# Antibody design against a CPXCG motif-containing cysteine-rich protein

The target was a small CPXCG motif-containing cysteine-rich protein from Pseudomonadota, and the binder was an antibody Fv.

Target: MKELTEKSISCPYCGETIEVLIDSTDLDEEYIEDCQVCCKPINFLVSESIDGEITVSVYSEDDAY

Starting design: VH: EVQLVESGGGLVQPGGSLRLSCAASGFTFNYGYMHWVRQAPGKGLEWVAEFRYVTGPSYYADSVKGRFTISADTSKNTAYLQMNSLRAEDTAVYYCARGKSNPDRPMYRGPIAYWGQGTLVTVSS VL: DIQMTQSPSSLSASVGDRVTITCRASQSIYSLLAWYQQKPGKAPKLLIYSATKLQSGVPSRFSGSRSGTDFTLTISSLQPEDFATYYCQQDFGNLRTFGQGTKVEIK

The predicted pose of the binder on its target:
Amino acid sequence: MKELTEKSISCPYCGETIEVLIDSTDLDEEYIEDCQVCCKPINFLVSESIDGEITVSVYSEDDAY
Amino acid sequence: EVQLVESGGGLVQPGGSLRLSCAASGFTFNYGYMHWVRQAPGKGLEWVAEFRYVTGPSYYADSVKGRFTISADTSKNTAYLQMNSLRAEDTAVYYCARGKSNPDRPMYRGPIAYWGQGTLVTVSS
Amino acid sequence: DIQMTQSPSSLSASVGDRVTITCRASQSIYSLLAWYQQKPGKAPKLLIYSATKLQSGVPSRFSGSRSGTDFTLTISSLQPEDFATYYCQQDFGNLRTFGQGTKVEIK
Repeated sequence: MKELTEKSISCPYCGETIEVLIDSTDLDEEYIEDCQVCCKPINFLVSESIDGEITVSVYSEDDAY
Repeated sequence: EVQLVESGGGLVQPGGSLRLSCAASGFTFNYGYMHWVRQAPGKGLEWVAEFRYVTGPSYYADSVKGRFTISADTSKNTAYLQMNSLRAEDTAVYYCARGKSNPDRPMYRGPIAYWGQGTLVTVSS
Repeated sequence: DIQMTQSPSSLSASVGDRVTITCRASQSIYSLLAWYQQKPGKAPKLLIYSATKLQSGVPSRFSGSRSGTDFTLTISSLQPEDFATYYCQQDFGNLRTFGQGTKVEIK
């Protein structure tokens, strides 16, 4: 069964705190969603912490260096 | 059932203008990305432009920035590519395309997954 | 810009052969790469996205893999309908970049 988790992240481009929905089926997945404030493409990586919690890392195109 | 049908291609002189249309059906024109991709005769694929439907910026390849404009008319489920200051090197088959989308994540920027049949643009004096 | 270097530019193979095509990105793009098939006179068709995910309706003989900035498309047993040109595309940056293509010819 699909479950969506709400997470707060800071946009790596504009710095605004935005709320995003993370699907648990995206674990170990990389994808792009645009910032709802500045509209720039944010790279997402969904992972699982040592404690079993779903976490998300976000980065910009410039952070891929 | 996603269908994309391009039109508006043809012969145009250098420096001229042309507007391509992409009539869309089989999805709601309020999520996801629309793209234009071109292919010069005997050459590979070149991504040209994209826009995110609803709100957001358009992005352009450097080779066309300042000359081409991508847009849409939601009431007609149609995307457009306005091409100005055309050059011989713009000669290509132009495809409109749509990325994968997710209604639960309307900001999702998916890979290009659906393509039209293409329309030929020839820029020649 | 992110450059995608695709190799080989062409190859010939027989039905039943295992075929591999590679792309190298000029910088990290994580797993944000897609593979496309294009037959003469037709639009491209998505085969693989996110480096390894098979698009719906694509035969299971197609697979993708990633090692760092190197990406591979594999056809495990080449079929007559697989003669085509194959393109990789990075989905990471603001600008999407295609590789130059690999033409696969059936002997």

The site was an acidic strand running from E29 to C35, with nearby loops and a patch around P41, N43, Y59 and E61. Numbering is sequential along each chain. Binder residues are marked VH or VL, and unmarked residues belong to the target. All structures and outcomes here were predicted by a model and remain unverified by experiment.

## Design 1

With Y to E at VH position 33, L to I at VL 32 and G to K at VL 93, the binder's predicted hold was about unchanged. VH 33 lost its hydrogen bond to D34, but VH T55 formed one. VL I32 added packing on Y31, while VL K93 made a salt bridge to E61 as VL N94 lost its hydrogen bonds there. These exchanges may have cancelled out, and the starting design stayed.

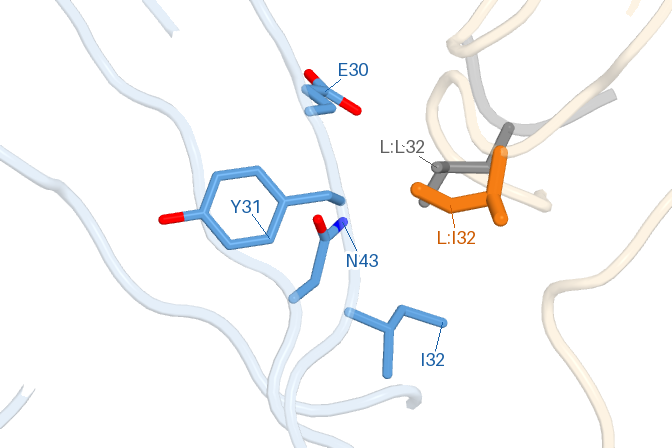
L to I at VL 32 beside E30, Y31 and I32, with the old side chain gray, the new one orange and target residues blue. Dashes in these pictures mark polar contacts in a single prediction; only those that persist from model to model count as bonds in the text.

## Design 2

The variant with Y to W at VH 33, Y to Q at VH 59 and R to Y at VH 105 was a far weaker predicted binder than the starting design. It could not be placed reliably on the target. Tyrosine cannot reproduce the salt bridges from VH R105 to D26 and E33, though the other mutations also altered contacts, with D34 and P41.

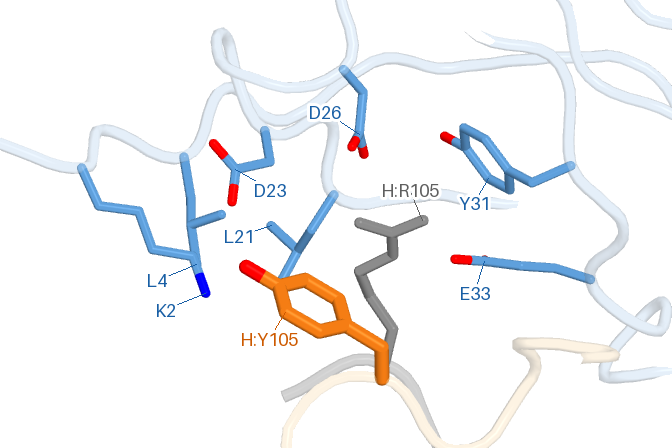
R to Y at VH 105, overlaid on the earlier pose near D26, Y31 and E33.

## Design 3

Introducing F to R at VL 92 left predicted binding about the same. Packing on N43, Y59, E61 and A64 gave way to hydrogen bonds with the backbone of E61 and D63. The position apparently did not need a ring, but the mutation was not kept.

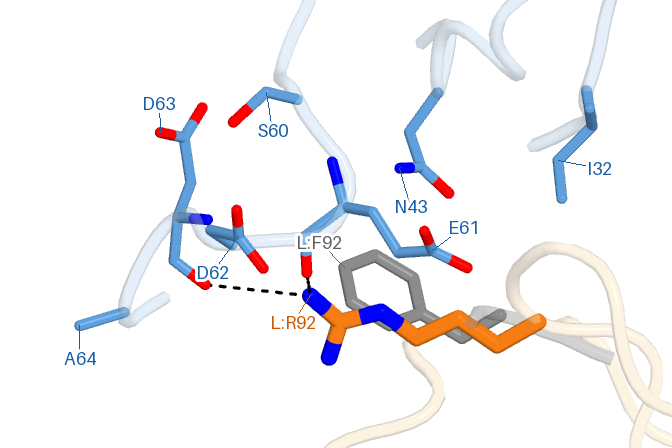
F to R at VL 92 near N43, E61, D63 and A64.

## Design 4

Following R to K at VH 52, M to E at VH 107, Y to I at VL 30 and L to S at VL 32, modelled binding was far worse. No dependable pose emerged. Glutamate at VH 107, where methionine had packed on D34, could be repelled, and serine offers less surface to I32. Neither effect was isolated.

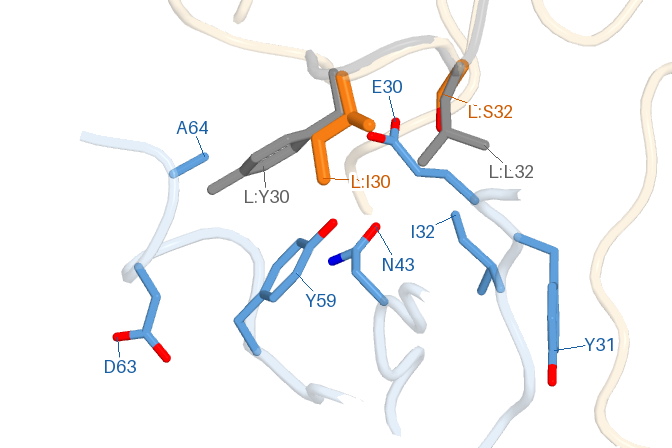
Y to I at VL 30 and L to S at VL 32, overlaid on the earlier pose near E30, I32 and Y59.

## Design 5

With D to F at VH 104, Y to G at VL 30, S to K at VL 31 and D to R at VL 91, the predicted hold was stronger. VH 104 traded a salt bridge with K2 for packing on L4. VL G30 gave up the tyrosine's packing, while VL K31 lay against E30 and hydrogen-bonded to the D28 backbone. VL 91 still only grazed I32, and VH R109 gained a salt bridge to D34.

Removing two acids and adding two bases plausibly suited the acidic target. All four mutations were carried forward as the best design so far.

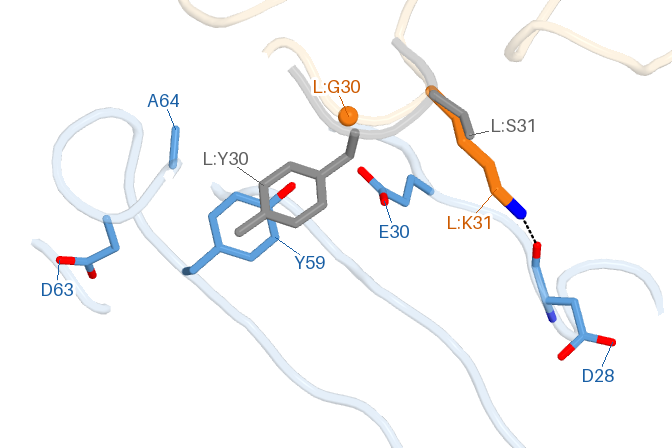
Y to G at VL 30 and S to K at VL 31 near D28, E30 and Y59.

## Design 6

The variant with S to G at VL 28 was a far weaker predicted binder than the best design so far. Its placement became uncertain. The serine had only brushed A64, so contacts do not explain this. A second glycine near VL G30 may have made the loop too flexible.

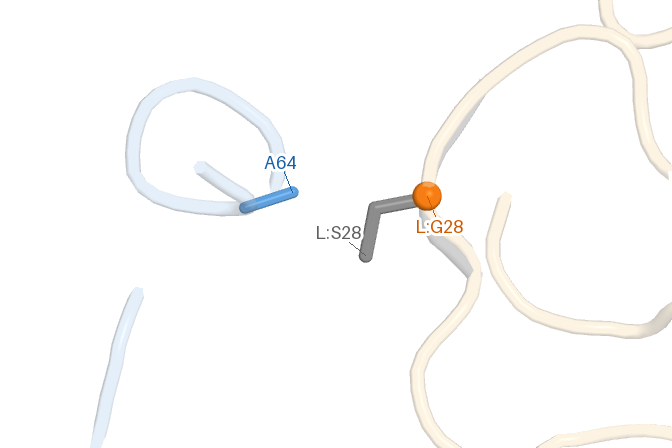
S to G at VL 28, overlaid on the earlier pose near A64.

## Design 7

Introducing G to L at VL 30 sharply lowered predicted binding. Leucine packed on E30, which glycine had hardly reached, and VL S28 and VL N94 gained contacts with Y65 and E61. These gains leave the decline unexplained.

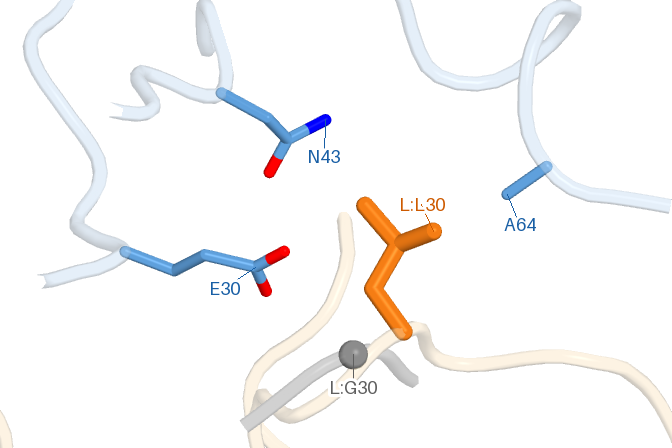
G to L at VL 30 near E30, N43 and A64.

## Design 8

Following G to I at VL 30, modelled binding was worse than for the best design so far. Isoleucine packed on E30, N43 and Y59, so added contact again failed to help. In this background, the loop may have favored a backbone shape that glycine adopts more easily.

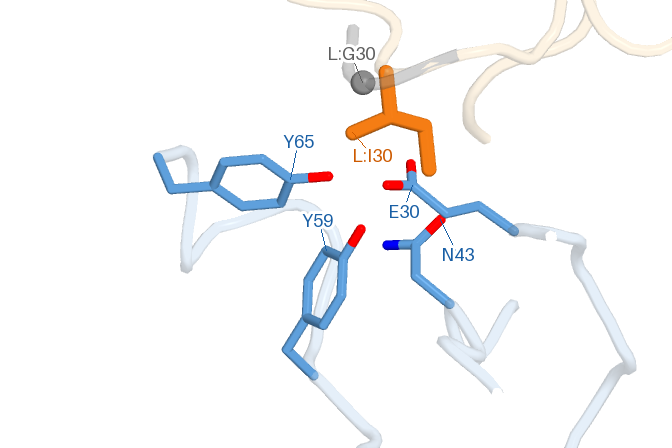
G to I at VL 30 near E30, N43 and Y59.

## Design 9

With F to L at VL 92, the predicted hold was stronger. Leucine kept the packing on E61 and A64 but lost Y59. VL S28 now packed on Y65, and VL S50 hydrogen-bonded to the E30 backbone, suggesting that the smaller side chain let VL settle more favorably. This became the best design so far.

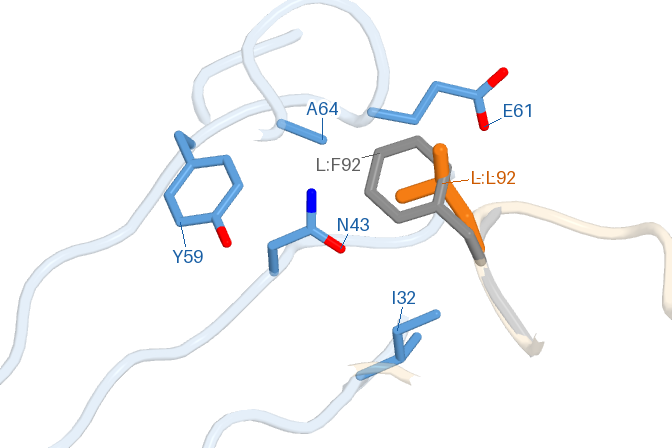
F to L at VL 92 near Y59, E61 and A64.

## Design 10

The variant with R to F at VH 105 was a far weaker predicted binder. It had no reliable pose. Arginine had formed salt bridges with D26 and E33, packed on Y31, and hydrogen-bonded to Y31 and the L21 backbone. Phenylalanine can pack but supplies neither charge nor side-chain hydrogen bonds, which probably explains the loss and fits design 2.

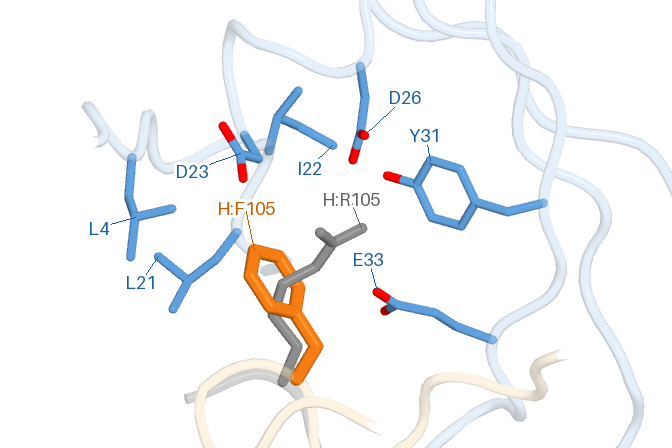
R to F at VH 105 near L21, D26, Y31 and E33.

## Design 11

Introducing S to Y at VL 28 lowered predicted binding. Tyrosine packed on both A64 and Y65, where serine had packed on Y65 alone. The contacts offer no clear cause, but serine had now outperformed both a smaller and a larger residue.

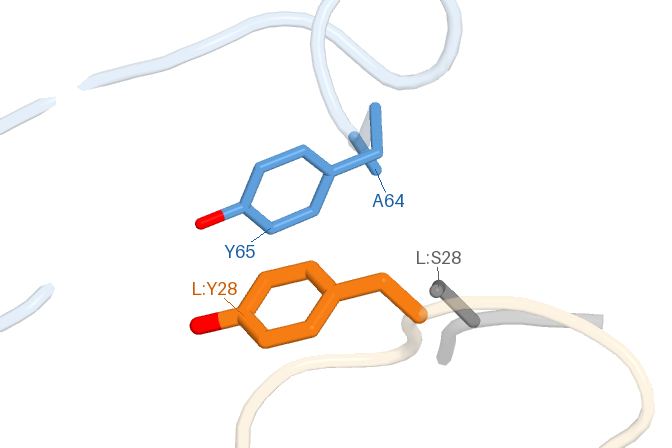
S to Y at VL 28 beside A64 and Y65.

## Design 12

Following Y to V at VH 33, Y to W at VH 59 and Y to L at VL 49, modelled binding roughly matched the best design so far. As in design 1, VH T55 replaced the hydrogen bond from VH 33 to D34, perhaps compensating. VH W59 made no lasting contact, and the framework residue VL 49 lost most of its packing on E29. None was kept.

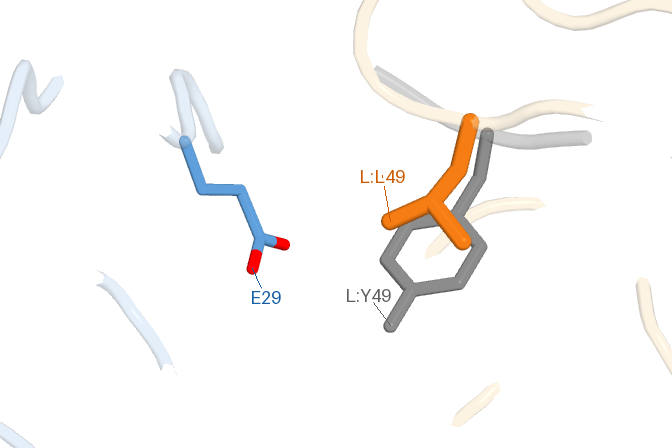
Y to L at VL 49 beside E29.

## Design 13

With F to I at VH 104, Y to D at VH 108 and K to Y at VL 31, the predicted hold was far weaker. VH I104 reached L21 and D23 as well as L4. However, VH 108 lost its packing on Y31 and E33, VL 31 lost its hydrogen bonds to D28 and E30, and VH R105 lost its E33 salt bridge. The added negative charge near E33 may have contributed.

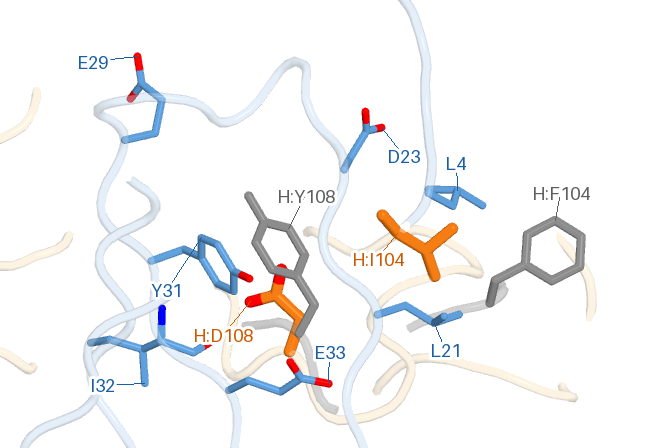
F to I at VH 104 and Y to D at VH 108 near L4, L21, Y31 and E33.

## Design 14

The variant with four VL mutations, S to N at 28, L to K at 32, K to R at 53 and G to T at 93, was a far weaker predicted binder. VL K32 and VL R53 formed salt bridges with E30 and E29, and VL N28 hydrogen-bonded to the Y65 backbone instead of packing on that residue. VL T93 packed on E61, while VL L92 lost that contact. Placing a charge against the hydrophobic I32 may have been costly, though this was not isolated.

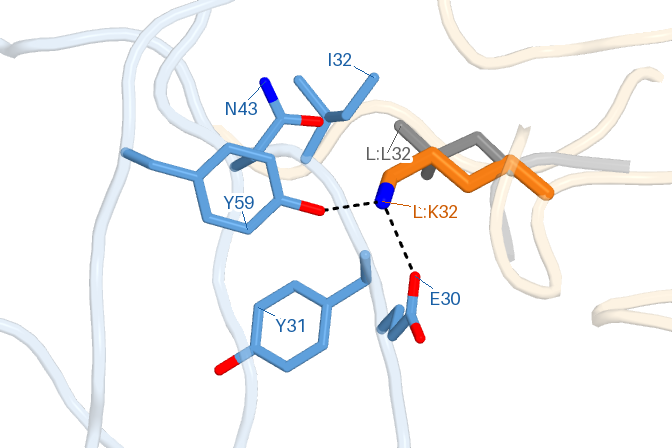
L to K at VL 32 near E30, I32, N43 and Y59.

## Design 15

Introducing Y to P at VH 33, P to N at VH 57 and T to D at VL 52 raised predicted binding. VH 33 lost its hydrogen bond to D34, VH N57 only grazed C39, and VL 52 remained without steady contact. VH T55 gained packing on C39, but the contacts do not readily explain the improvement. All three mutations entered the best design so far.

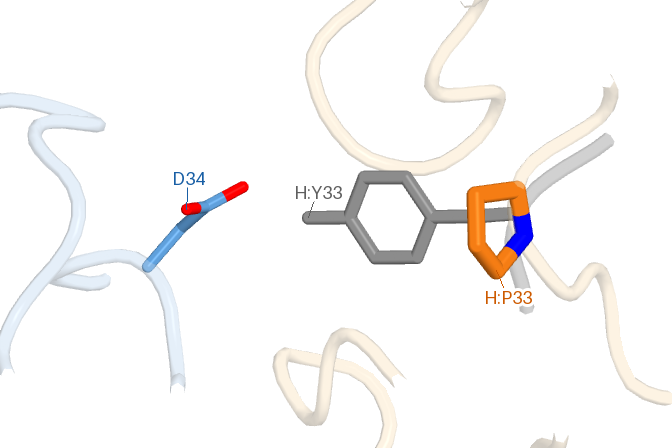
Y to P at VH 33 near D34.

## Design 16

Following R to E at VH 109, S to R at VL 28, I to T at VL 29 and G to F at VL 93, modelled binding was far worse. VH 109 kept its backbone bond to I32, but its salt bridge with D34 became a probably repulsive pairing of acids. VL 28 lost its grip on Y65, and VL T29 made only glancing contact. New packing by VL F93 on N43 and Y59 to E61 did not rescue the design.

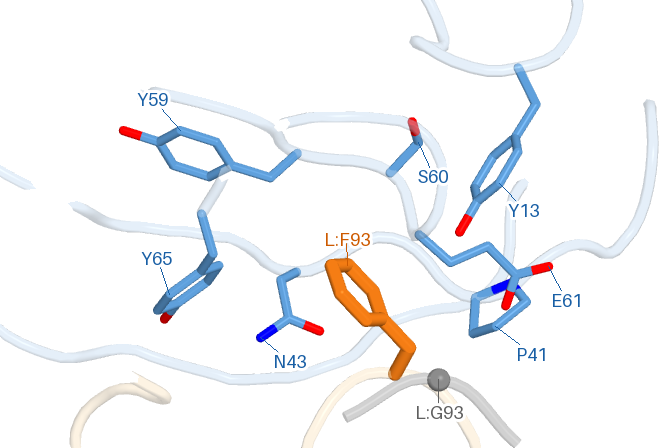
G to F at VL 93 near N43, Y59, S60 and E61.

## Design 17

With Y to W at VH 108, R to K at VH 109 and R to L at VL 96, the predicted hold was far weaker. Tryptophan preserved the packing on Y31 and E33. Lysine kept the backbone bond to I32 but not the D34 salt bridge, and VL 96 lost its slight contact with I32. Losing two arginines near the acidic strand may have mattered.

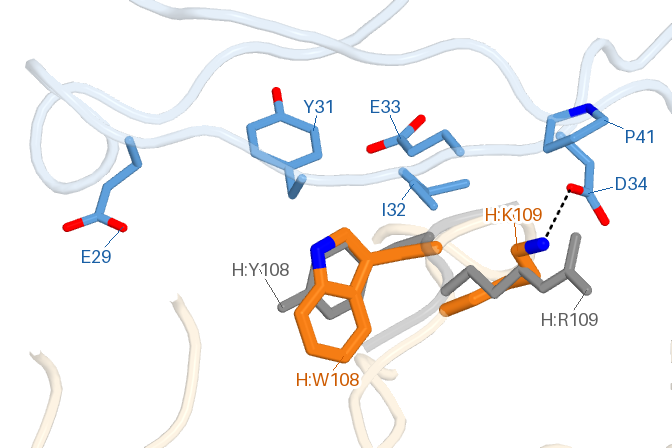
Y to W at VH 108 and R to K at VH 109 near Y31, I32, E33 and D34.

## Design 18

The variant with M to R at VH 107, L to Y at VL 92 and G to S at VL 93 was a far weaker predicted binder. VH R107 kept methionine's contacts with D34 and Q36, and VL S93 hardly touched the target. VL Y92 gained a hydrogen bond to the E61 backbone but lost A64, while VL S28 and VL R66 lost contacts with Y65. The returning ring may have undone the fit seen in design 9.

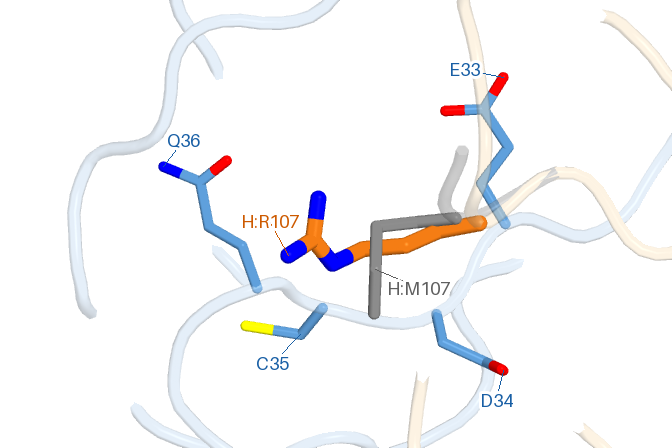
M to R at VH 107 near D34 and Q36.

## What the predictions favor

Design 15, combining its own mutations with those of designs 5 and 9, was the best overall and was predicted to bind far better than the starting design.

Final design: VH: EVQLVESGGGLVQPGGSLRLSCAASGFTFNYGPMHWVRQAPGKGLEWVAEFRYVTGNSYYADSVKGRFTISADTSKNTAYLQMNSLRAEDTAVYYCARGKSNPFRPMYRGPIAYWGQGTLVTVSS VL: DIQMTQSPSSLSASVGDRVTITCRASQSIGKLLAWYQQKPGKAPKLLIYSADKLQSGVPSRFSGSRSGTDFTLTISSLQPEDFATYYCQQRLGNLRTFGQGTKVEIK

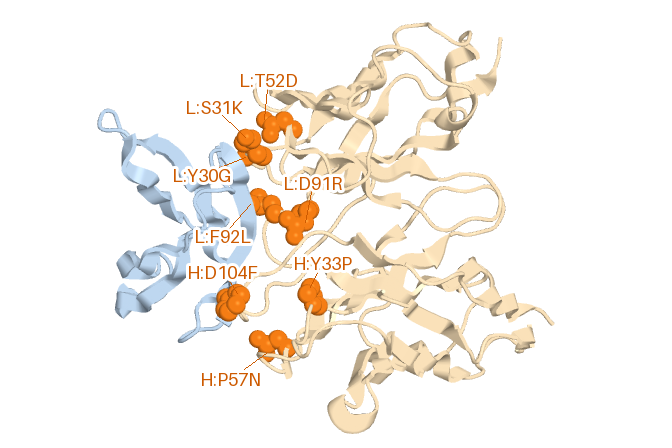
The final complex, with the target pale blue, the binder pale orange and side chains that differ from the start shown as orange spheres.

The predictions favored a VH CDR3 that paired its backbone with I32 and D34, through VH 109 and VH 107, and met the target's acids with arginine. The clearest case was VH R105, between D26 and E33. VH R52 and VH R109 bridged to D34, while VH F104, VH M107 and VH Y108 packed on L4, Q36 and Y31, respectively. These five were changed only in groups, so their individual importance was less certain.

In VL, single mutations supported serine at 28, glycine at 30 and leucine over phenylalanine at 92. The best design also had lysine at VL 31 beside E30 and leucine at VL 32 against I32. VH 33 did not need its tyrosine.

The predictions argued against an aromatic residue at VH 105, branched hydrophobic residues at VL 30 and, more tentatively, acids at VH 107 to 109. Extra contacts or salt bridges alone did not reliably improve predicted binding.